# Shaping a minibinder for a pentapeptide repeat protein

A phenylalanine sits on a strand at the binding site of our target, a pentapeptide repeat-containing protein from Bacillales. Acidic side chains lie near it, and neighbouring loops present a tyrosine and another aspartate. We follow a 90-residue minibinder against this surface, comparing each mutant with the working design, the best one found up to that point. All structures and outcomes here are model predictions, and none is an experimental measurement.

Target sequence: MEIINQEELIERLKLHRVWIKSIGDQGKKLGVDEIDFRGSDLTGYPLNQAFLTECKFDGMNLCNMGMSSSLLCSSTFKNTNIVNADFYKADVSYADFTNANAQNVRYAKQIVLKQFF

Starting binder: SEENLTEEEKIEQARVAVDLLKKVLEKEPDIDDAVAKFIYKMLRRLKGVELNEEAKEILKKVKEKIEKSMPEDSEEKKKALKLIDEVLSQ

Backbone model:
Amino acid sequence: MEIINQEELIERLKLHRVWIKSIGDQGKKLGVDEIDFRGSDLTGYPLNQAFLTECKFDGMNLCNMGMSSSLLCSSTFKNTNIVNADFYKADVSYADFTNANAQNVRYAKQIVLKQFF
Amino acid sequence: SEENLTEEEKIEQARVAVDLLKKVLEKEPDIDDAVAKFIYKMLRRLKGVELNEEAKEILKKVKEKIEKSMPEDSEEKKKALKLIDEVLSQ
């Protein structure tokens, strides 16, 4: 799993934010697989509707993060602060939330989240 | 390492891979290089494992979506389509 170049990541996050705000008309949807996000600052960059398979977010502060409708399959959030994060309609199948702080997390009826909280 | 997987572990790994491919079909309107790389990894887990009809239908739908979504010169497209054909014909 690679640590992504921070400048490249920020540019892609900016394009994704434009993509969200324009309802798909402008920018570019974020899609990555097997990326290590640790050490990155995602503040101000929502991840709604992103494709984020087998990614590592362990130990990060993702408080208030928008992740609704994202595909997060097999990603890890071990020891992650996801307080007030929005996972509504996110697909977190096979994801690992061991020791995540998930107070006030918005989610649909995803039994896998209860399994790790 | 996959070298030490039991037959039962291979079957479960394949079941999970098919399930993940189904989720990609449901969530991703188009297939780009990142999605195709993930698809390729899941397809590798299906080699040498007998697929039921539902799994084969999922693979056919994945193939169709890759064909429609990705440019002809994409290496990820070529690799994924070739492996889908191999898995469907095994």

At the start, the binder's first helix uses V16, D19, L20, K23 and K27 to meet target loops carrying L71, C73, K89, D91, S93 and Y94. In the connecting loop, binder E28 reaches target K29 and F51. The second helix lays A34, V35 and F38 over the strands around F51, while its K41 and R45 face the acidic patch of target D33, E34 and E54. Changes always refer to the binder.

## 1. K27R

Under K27R, predicted affinity for the target goes up. The original lysine, in the first helix, rests against target L71 and D91 and hydrogen-bonds to the backbone of K89. Arginine keeps the L71 and K89 contacts, adds a hydrogen bond to the backbone of target S69, and forms a salt bridge with D91. Its broad guanidinium group can donate hydrogen bonds in several directions, which probably helps it span these loops. The mutant becomes the working design.

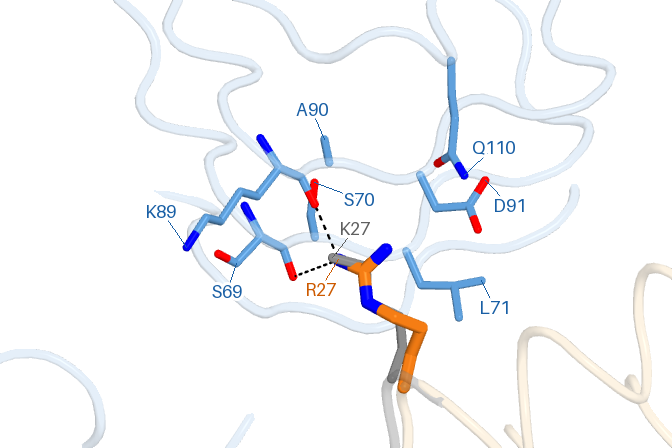
K27R near target S69, L71, K89 and D91, with the old side chain in gray, the new one in orange and target residues in blue. Each close-up shows one of several predicted models, with close polar atoms joined by dashes; a bond that most other predictions lack is treated as absent in the text.

## 2. R27Y

In the R27Y mutant, the modelled interaction with the target is about as strong as before. Tyrosine gives up the D91 salt bridge and S69 hydrogen bond, but keeps the bond to the K89 backbone and lies against target S69, S70, L71 and D91. Elsewhere, binder A34 loses touch with target V32. Wider packing seems to make up for the lost polar contacts, so a positive charge is apparently optional here. The working design keeps R27.

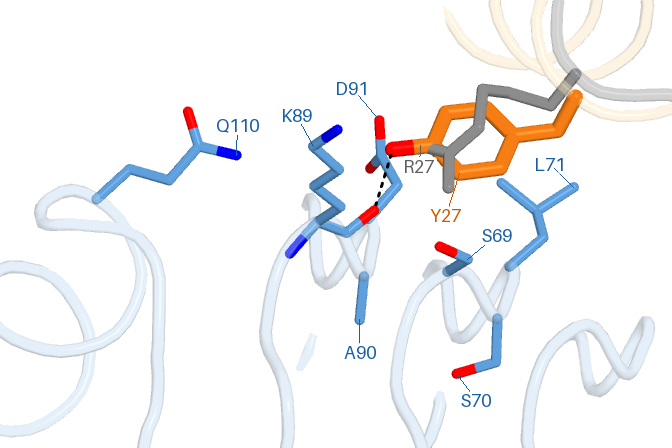
R27Y beside target S69, S70, L71, K89 and D91.

## 3. D19K

One would expect D19K, compared with the working design, to bind far more weakly. Aspartate in this first-helix position hydrogen-bonds to target Y94. Lysine is longer, oppositely charged and unable to accept a hydrogen bond, any of which could matter. The mutant cannot be placed reliably on the target, so we have no new contacts to inspect, and D19 stays.

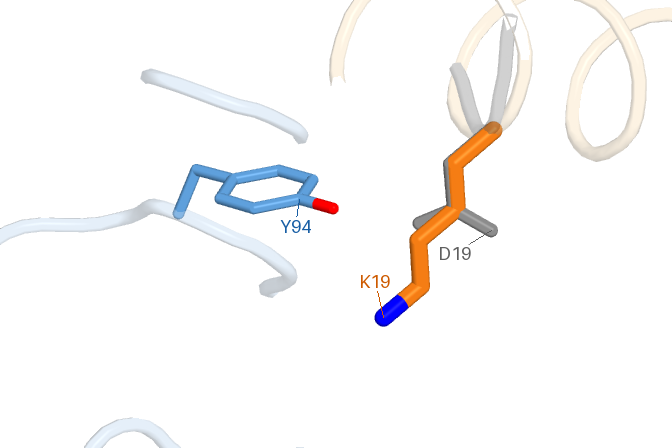
D19K laid onto the earlier design's pose, next to target Y94.

## 4. D19P

Consider D19P, which is predicted to worsen binding. The hydrogen bond to target Y94 disappears, and proline only grazes the ring. Losing that bond is a likely cause, and proline also tends to strain the middle of a helix. The contacts do not explain why it costs less than lysine. We keep aspartate.

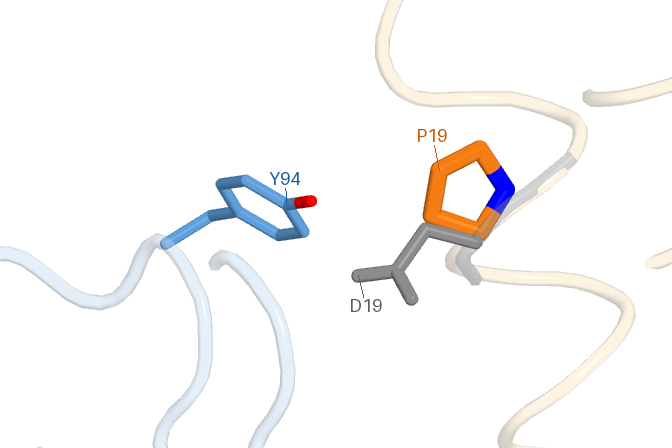
D19P and target Y94.

## 5. K41H

Following K41H, the modelled complex is much less stable. From the second helix, K41 forms salt bridges with target D33, E34 and E54. Histidine is shorter and mostly uncharged at neutral pH, so it is probably a poor partner for this cluster of carboxylates. No dependable binding arrangement emerges, and lysine remains.

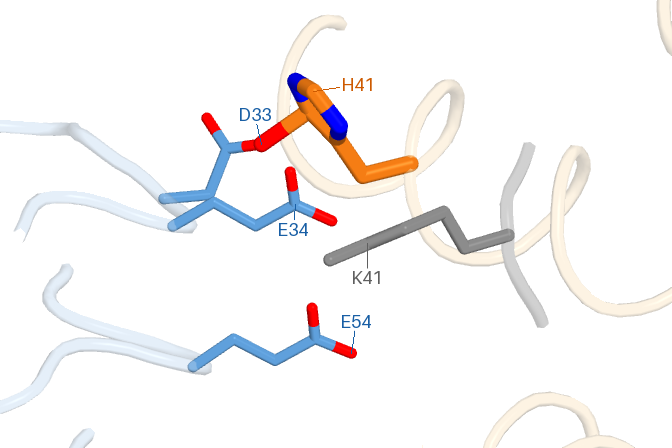
K41H at target D33, E34 and E54.

## 6. V35L

Under V35L, computed affinity drops sharply. Valine, early in the second helix, sits against target F51, and so does leucine. Binder E28 loses its own contact with F51, while R27 gains a hydrogen bond to the target's S70 backbone. The larger side chain may crowd the space around the ring, though these small shifts hardly account for so large a loss. The change is dropped.

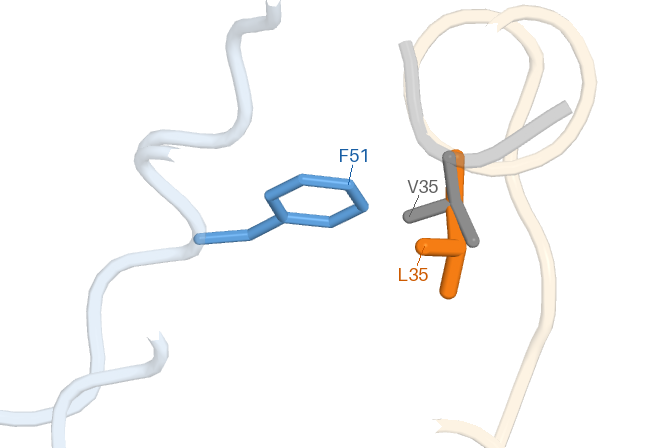
V35L next to target F51.

## 7. L20F, V35F and K41E

In the mutant combining L20F, V35F and K41E, the predicted interaction is greatly weakened, with no trustworthy placement on the target. Phenylalanines add bulk where L20 meets target C73 and Y94 and where V35 meets F51. Glutamate brings a negative charge to the acidic patch that K41 had paired with. Crowding and repulsion are both plausible, but we cannot apportion the blame. None of these changes is kept.

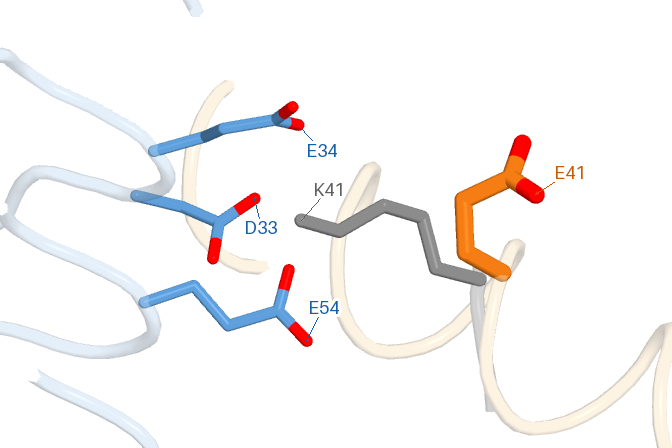
K41E laid onto the earlier design's pose, facing target D33, E34 and E54.

## 8. D19E, R27H and E28L

One would expect the mutant with D19E, R27H and E28L to bind much more weakly than the working design. Its position on the target is uncertain, so we can only reason from the old contacts. Glutamate lengthens the side chain that bonds to target Y94, histidine lacks arginine's reach toward S69, K89 and D91, and leucine cannot form a salt bridge with K29. Any of these could contribute, and all are set aside.

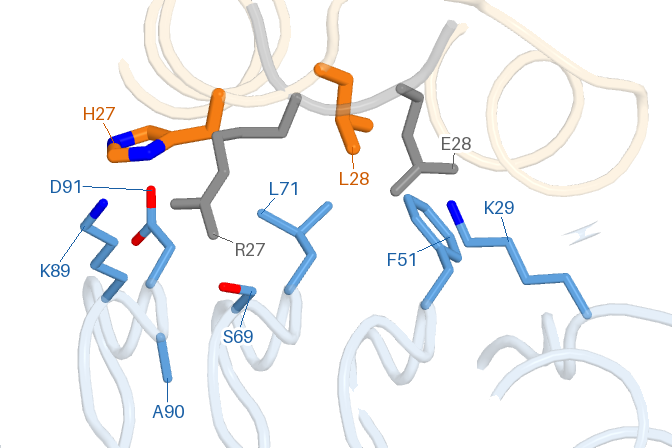
R27H and E28L near target K29, F51, S69, L71, K89 and D91.

## 9. K23R, I39T and K65L

Consider K23R, I39T and K65L, which together are predicted to improve binding. In the first helix, R23 retains lysine's salt bridge with target D91 and hydrogen bond to S93. Position 39 in the second helix and position 65 in the third have no lasting contact with the target before or after. Binder A34 now reaches target F51, while R27 loses its D91 salt bridge. These contacts do not single out a cause, and the whole set enters the working design.

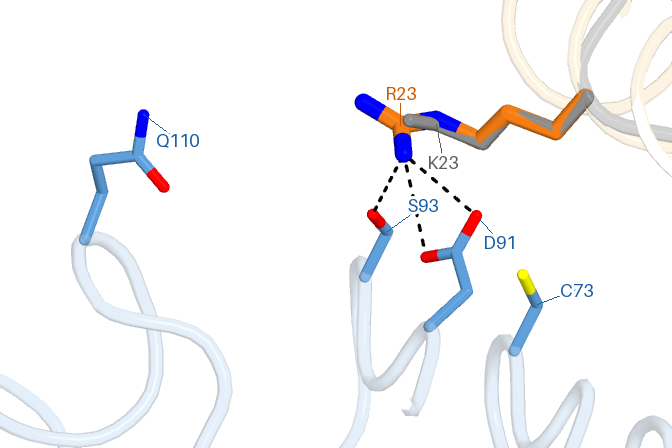
K23R with target C73, D91 and S93.

## 10. R23K

Following R23K, the modelled complex is about equally stable. Lysine makes the same salt bridge with target D91 and hydrogen bond to S93, so either long, positive side chain appears to serve. This reversal also suggests that the previous gain owes more to I39T, K65L or both, perhaps through the binder's own fold. The working design retains R23.

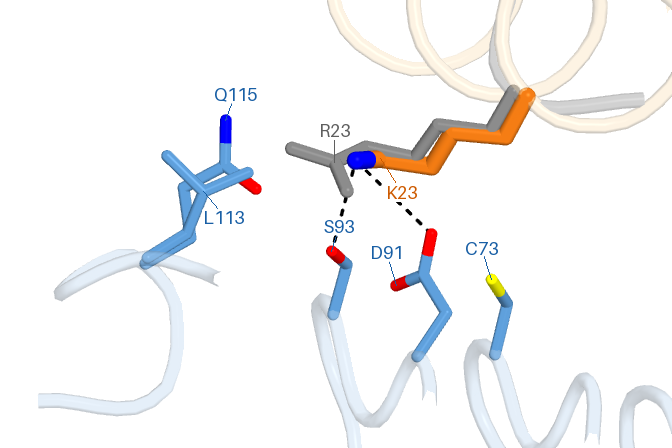
R23K with target C73, D91 and S93.

## 11. V35P

Under V35P, predicted affinity rises. Proline lies against target F51 just as valine does, so the list of partners offers no explanation. Its compact ring may fit the aromatic face well where leucine is too large, and proline is often comfortable near the beginning of a helix. P35 joins the working design.

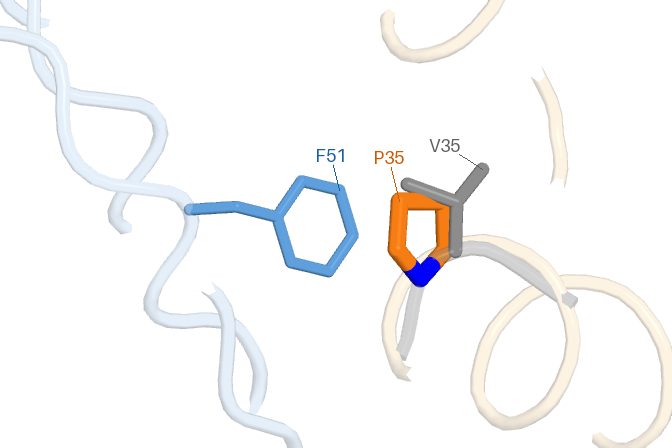
V35P against target F51.

## 12. E28S

In the E28S mutant, the computed interaction is weakened. From the binder's loop, glutamate forms a salt bridge with target K29 and leans on F51. Serine loses the bridge and only brushes the ring, which suggests that charge, length or both are useful here. E28 stays.

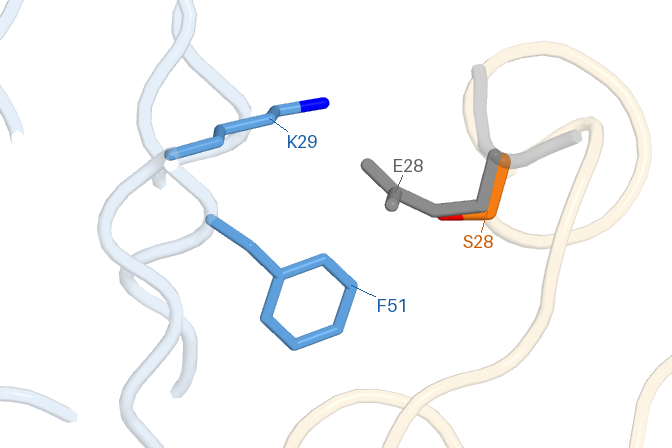
E28S near target K29 and F51.

## 13. D19M

One would expect D19M to bind far more weakly than the working design. By now, aspartate both touches target Y94 and hydrogen-bonds to it. Methionine preserves only the touch, and binder R23 no longer nestles against target S93. Together with the lysine and proline mutants, this suggests that mere contact with Y94 cannot replace aspartate's polar interaction. D19 is retained.

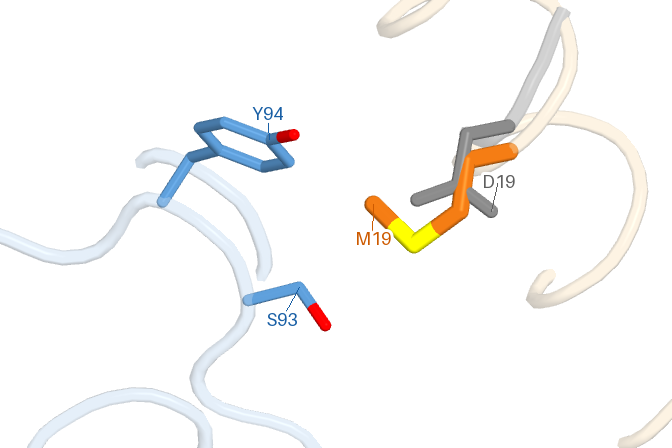
D19M beside target S93 and Y94.

## 14. D19F, R23E and A34F

Consider D19F, R23E and A34F, which jointly are predicted to worsen binding severely and leave no credible docking arrangement. Phenylalanine at 19 cannot make the hydrogen bond to target Y94, and glutamate at 23 would face the like charge of D91. At 34, a large ring replaces a methyl group tucked against target G31, V32 and F51. Their separate costs are unknown, and the working design is unchanged.

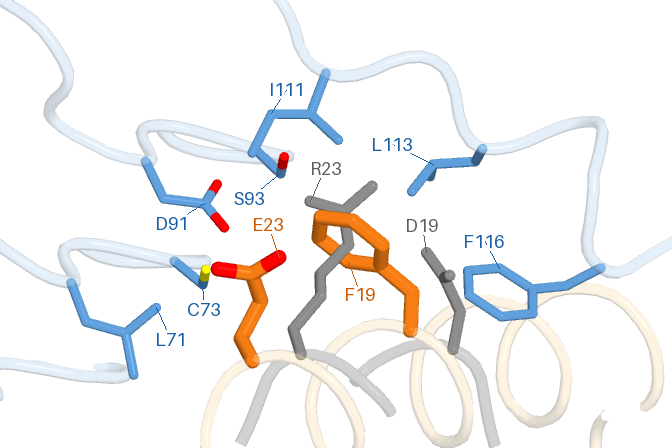
R23E and D19F near target C73, D91 and S93.

## 15. L20Q, E28I and P35L

Following L20Q, E28I and P35L, the predicted complex is far less stable. Q20 still touches target Y94 but trades the C73 contact for a hydrogen bond to S74. I28 and L35 both meet F51, although the K29 salt bridge is gone. Binder R27 also lets go of target S69 and L71, and binder K37 loses a hydrogen bond to the target's D33 backbone. Changes at 28 and 35 have each been costly alone, so we cannot judge Q20 from this mutant, which is discarded.

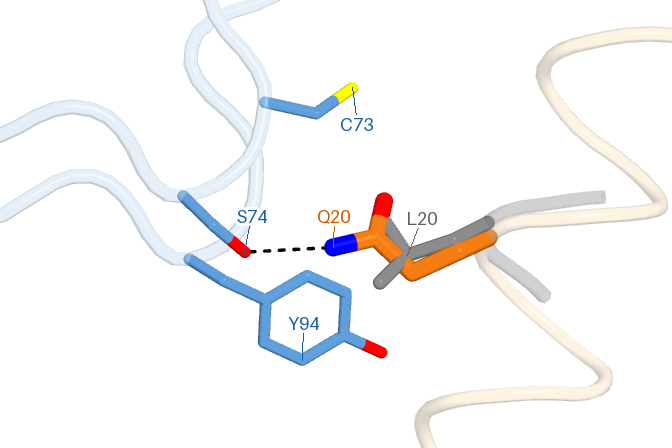
L20Q among target C73, S74 and Y94.

## 16. R15L, L20V and F38I

Under R15L, L20V and F38I, modelled affinity falls steeply. In the first helix, position 15 loses a faint contact with target Y94, while V20 still meets C73 and Y94. In the second, F38 spans target D33, F51, T53 and E54, whereas isoleucine reaches only D33 and F51. Binder A34 slips off F51 and K37 off D33, though binder V24 gains contact with F51, and K41 and R45 make new contacts with E34. Thinner coverage of the strands is a reasonable suspect, but it is not tested alone. None of the changes is adopted.

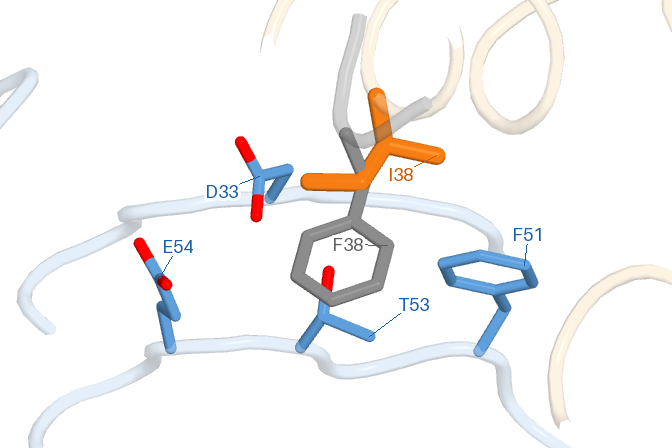
F38I over target D33, F51, T53 and E54.

## 17. R23H, K37Y and F38K

In the mutant carrying R23H, K37Y and F38K, the predicted interaction is much weaker, and no reliable complex is found. Histidine is unlikely to maintain R23's salt bridge with target D91. Tyrosine replaces a lysine that bonds to the target's D33 backbone, and a flexible, charged chain replaces the F38 ring beside F51. Both helices are altered at once, so the cause stays open and the working design stands.

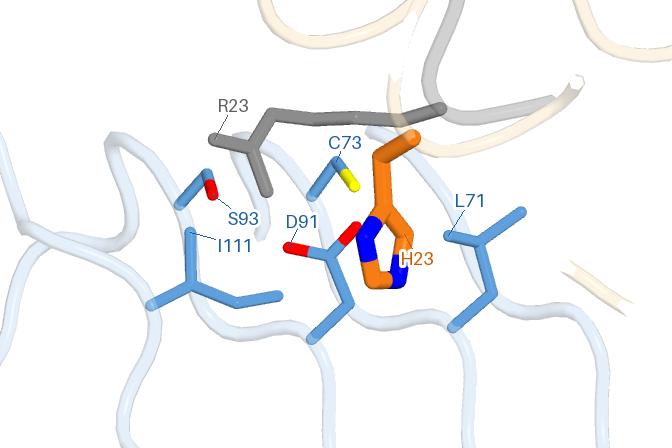
R23H near target C73, D91 and S93.

## 18. A34L, F38Q and M42I

One would expect the mutant with A34L, F38Q and M42I, all in the second helix, to bind far more weakly than the working design. L34 adds target D33 to alanine's partners. Q38 touches D33 and hydrogen-bonds to T53 but leaves F51 and E54, and position 42 loses its slight contact with E54.

The binder also shifts. Its I31 and D32 find target F51 and K28, while L20 leaves Y94, R23 loosens against S93 and R27 loses its bond to K89. Reshaping one helix may thus unseat the other, though no single change can be blamed. The mutant is not kept.

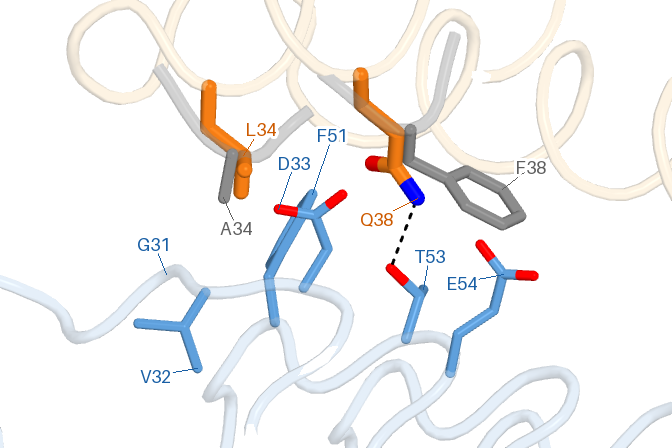
F38Q and A34L among target G31, V32, D33, F51, T53 and E54.

## The resulting design

The best design is mutant 11, which carries K23R, K27R, V35P, I39T and K65L. It is predicted to bind far better than the starting binder, and its interface is modelled with confidence.

Final binder: SEENLTEEEKIEQARVAVDLLKRVLEREPDIDDAPAKFTYKMLRRLKGVELNEEAKEILKKVKELIEKSMPEDSEEKKKALKLIDEVLSQ

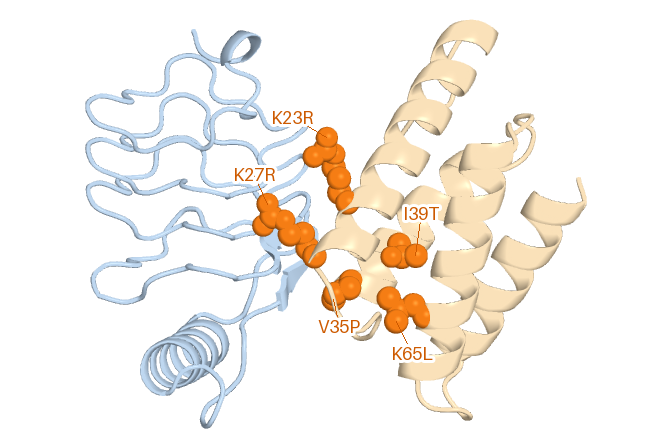
The whole final complex, with the target in pale blue, the binder in pale orange and side chains that differ from the start as orange spheres.

## What this target wants from a binder

Along the first helix, the predictions favor aspartate at 19 to hydrogen-bond with target Y94, with V16 and L20 supplying nonpolar contact around it. Position 23 takes lysine or arginine to pair with target D91 and bond to S93. At 27, arginine does better than lysine, and tyrosine does about as well as arginine, each lying against target L71 and bonding to the K89 backbone.

Around target F51, they favor compact proline at 35 and glutamate at 28, which also pairs with target K29. A small A34 and an aromatic F38 complete this surface, although they, like L20, are only altered in combination with other changes. The acidic patch of target D33, E34 and E54 appears to want a long, positive side chain at 41, with K37 and R45 alongside. Away from the interface, T39 and L65 are worth keeping as a pair, since their effects are not separated.

The predictions argue against giving up the aspartate at 19, shortening 28 to serine, enlarging 35 to leucine or putting histidine at 41. More tentatively, they discourage removing the ring at 38 and placing acidic side chains at 23 or 41, where they would face the target's own carboxylates.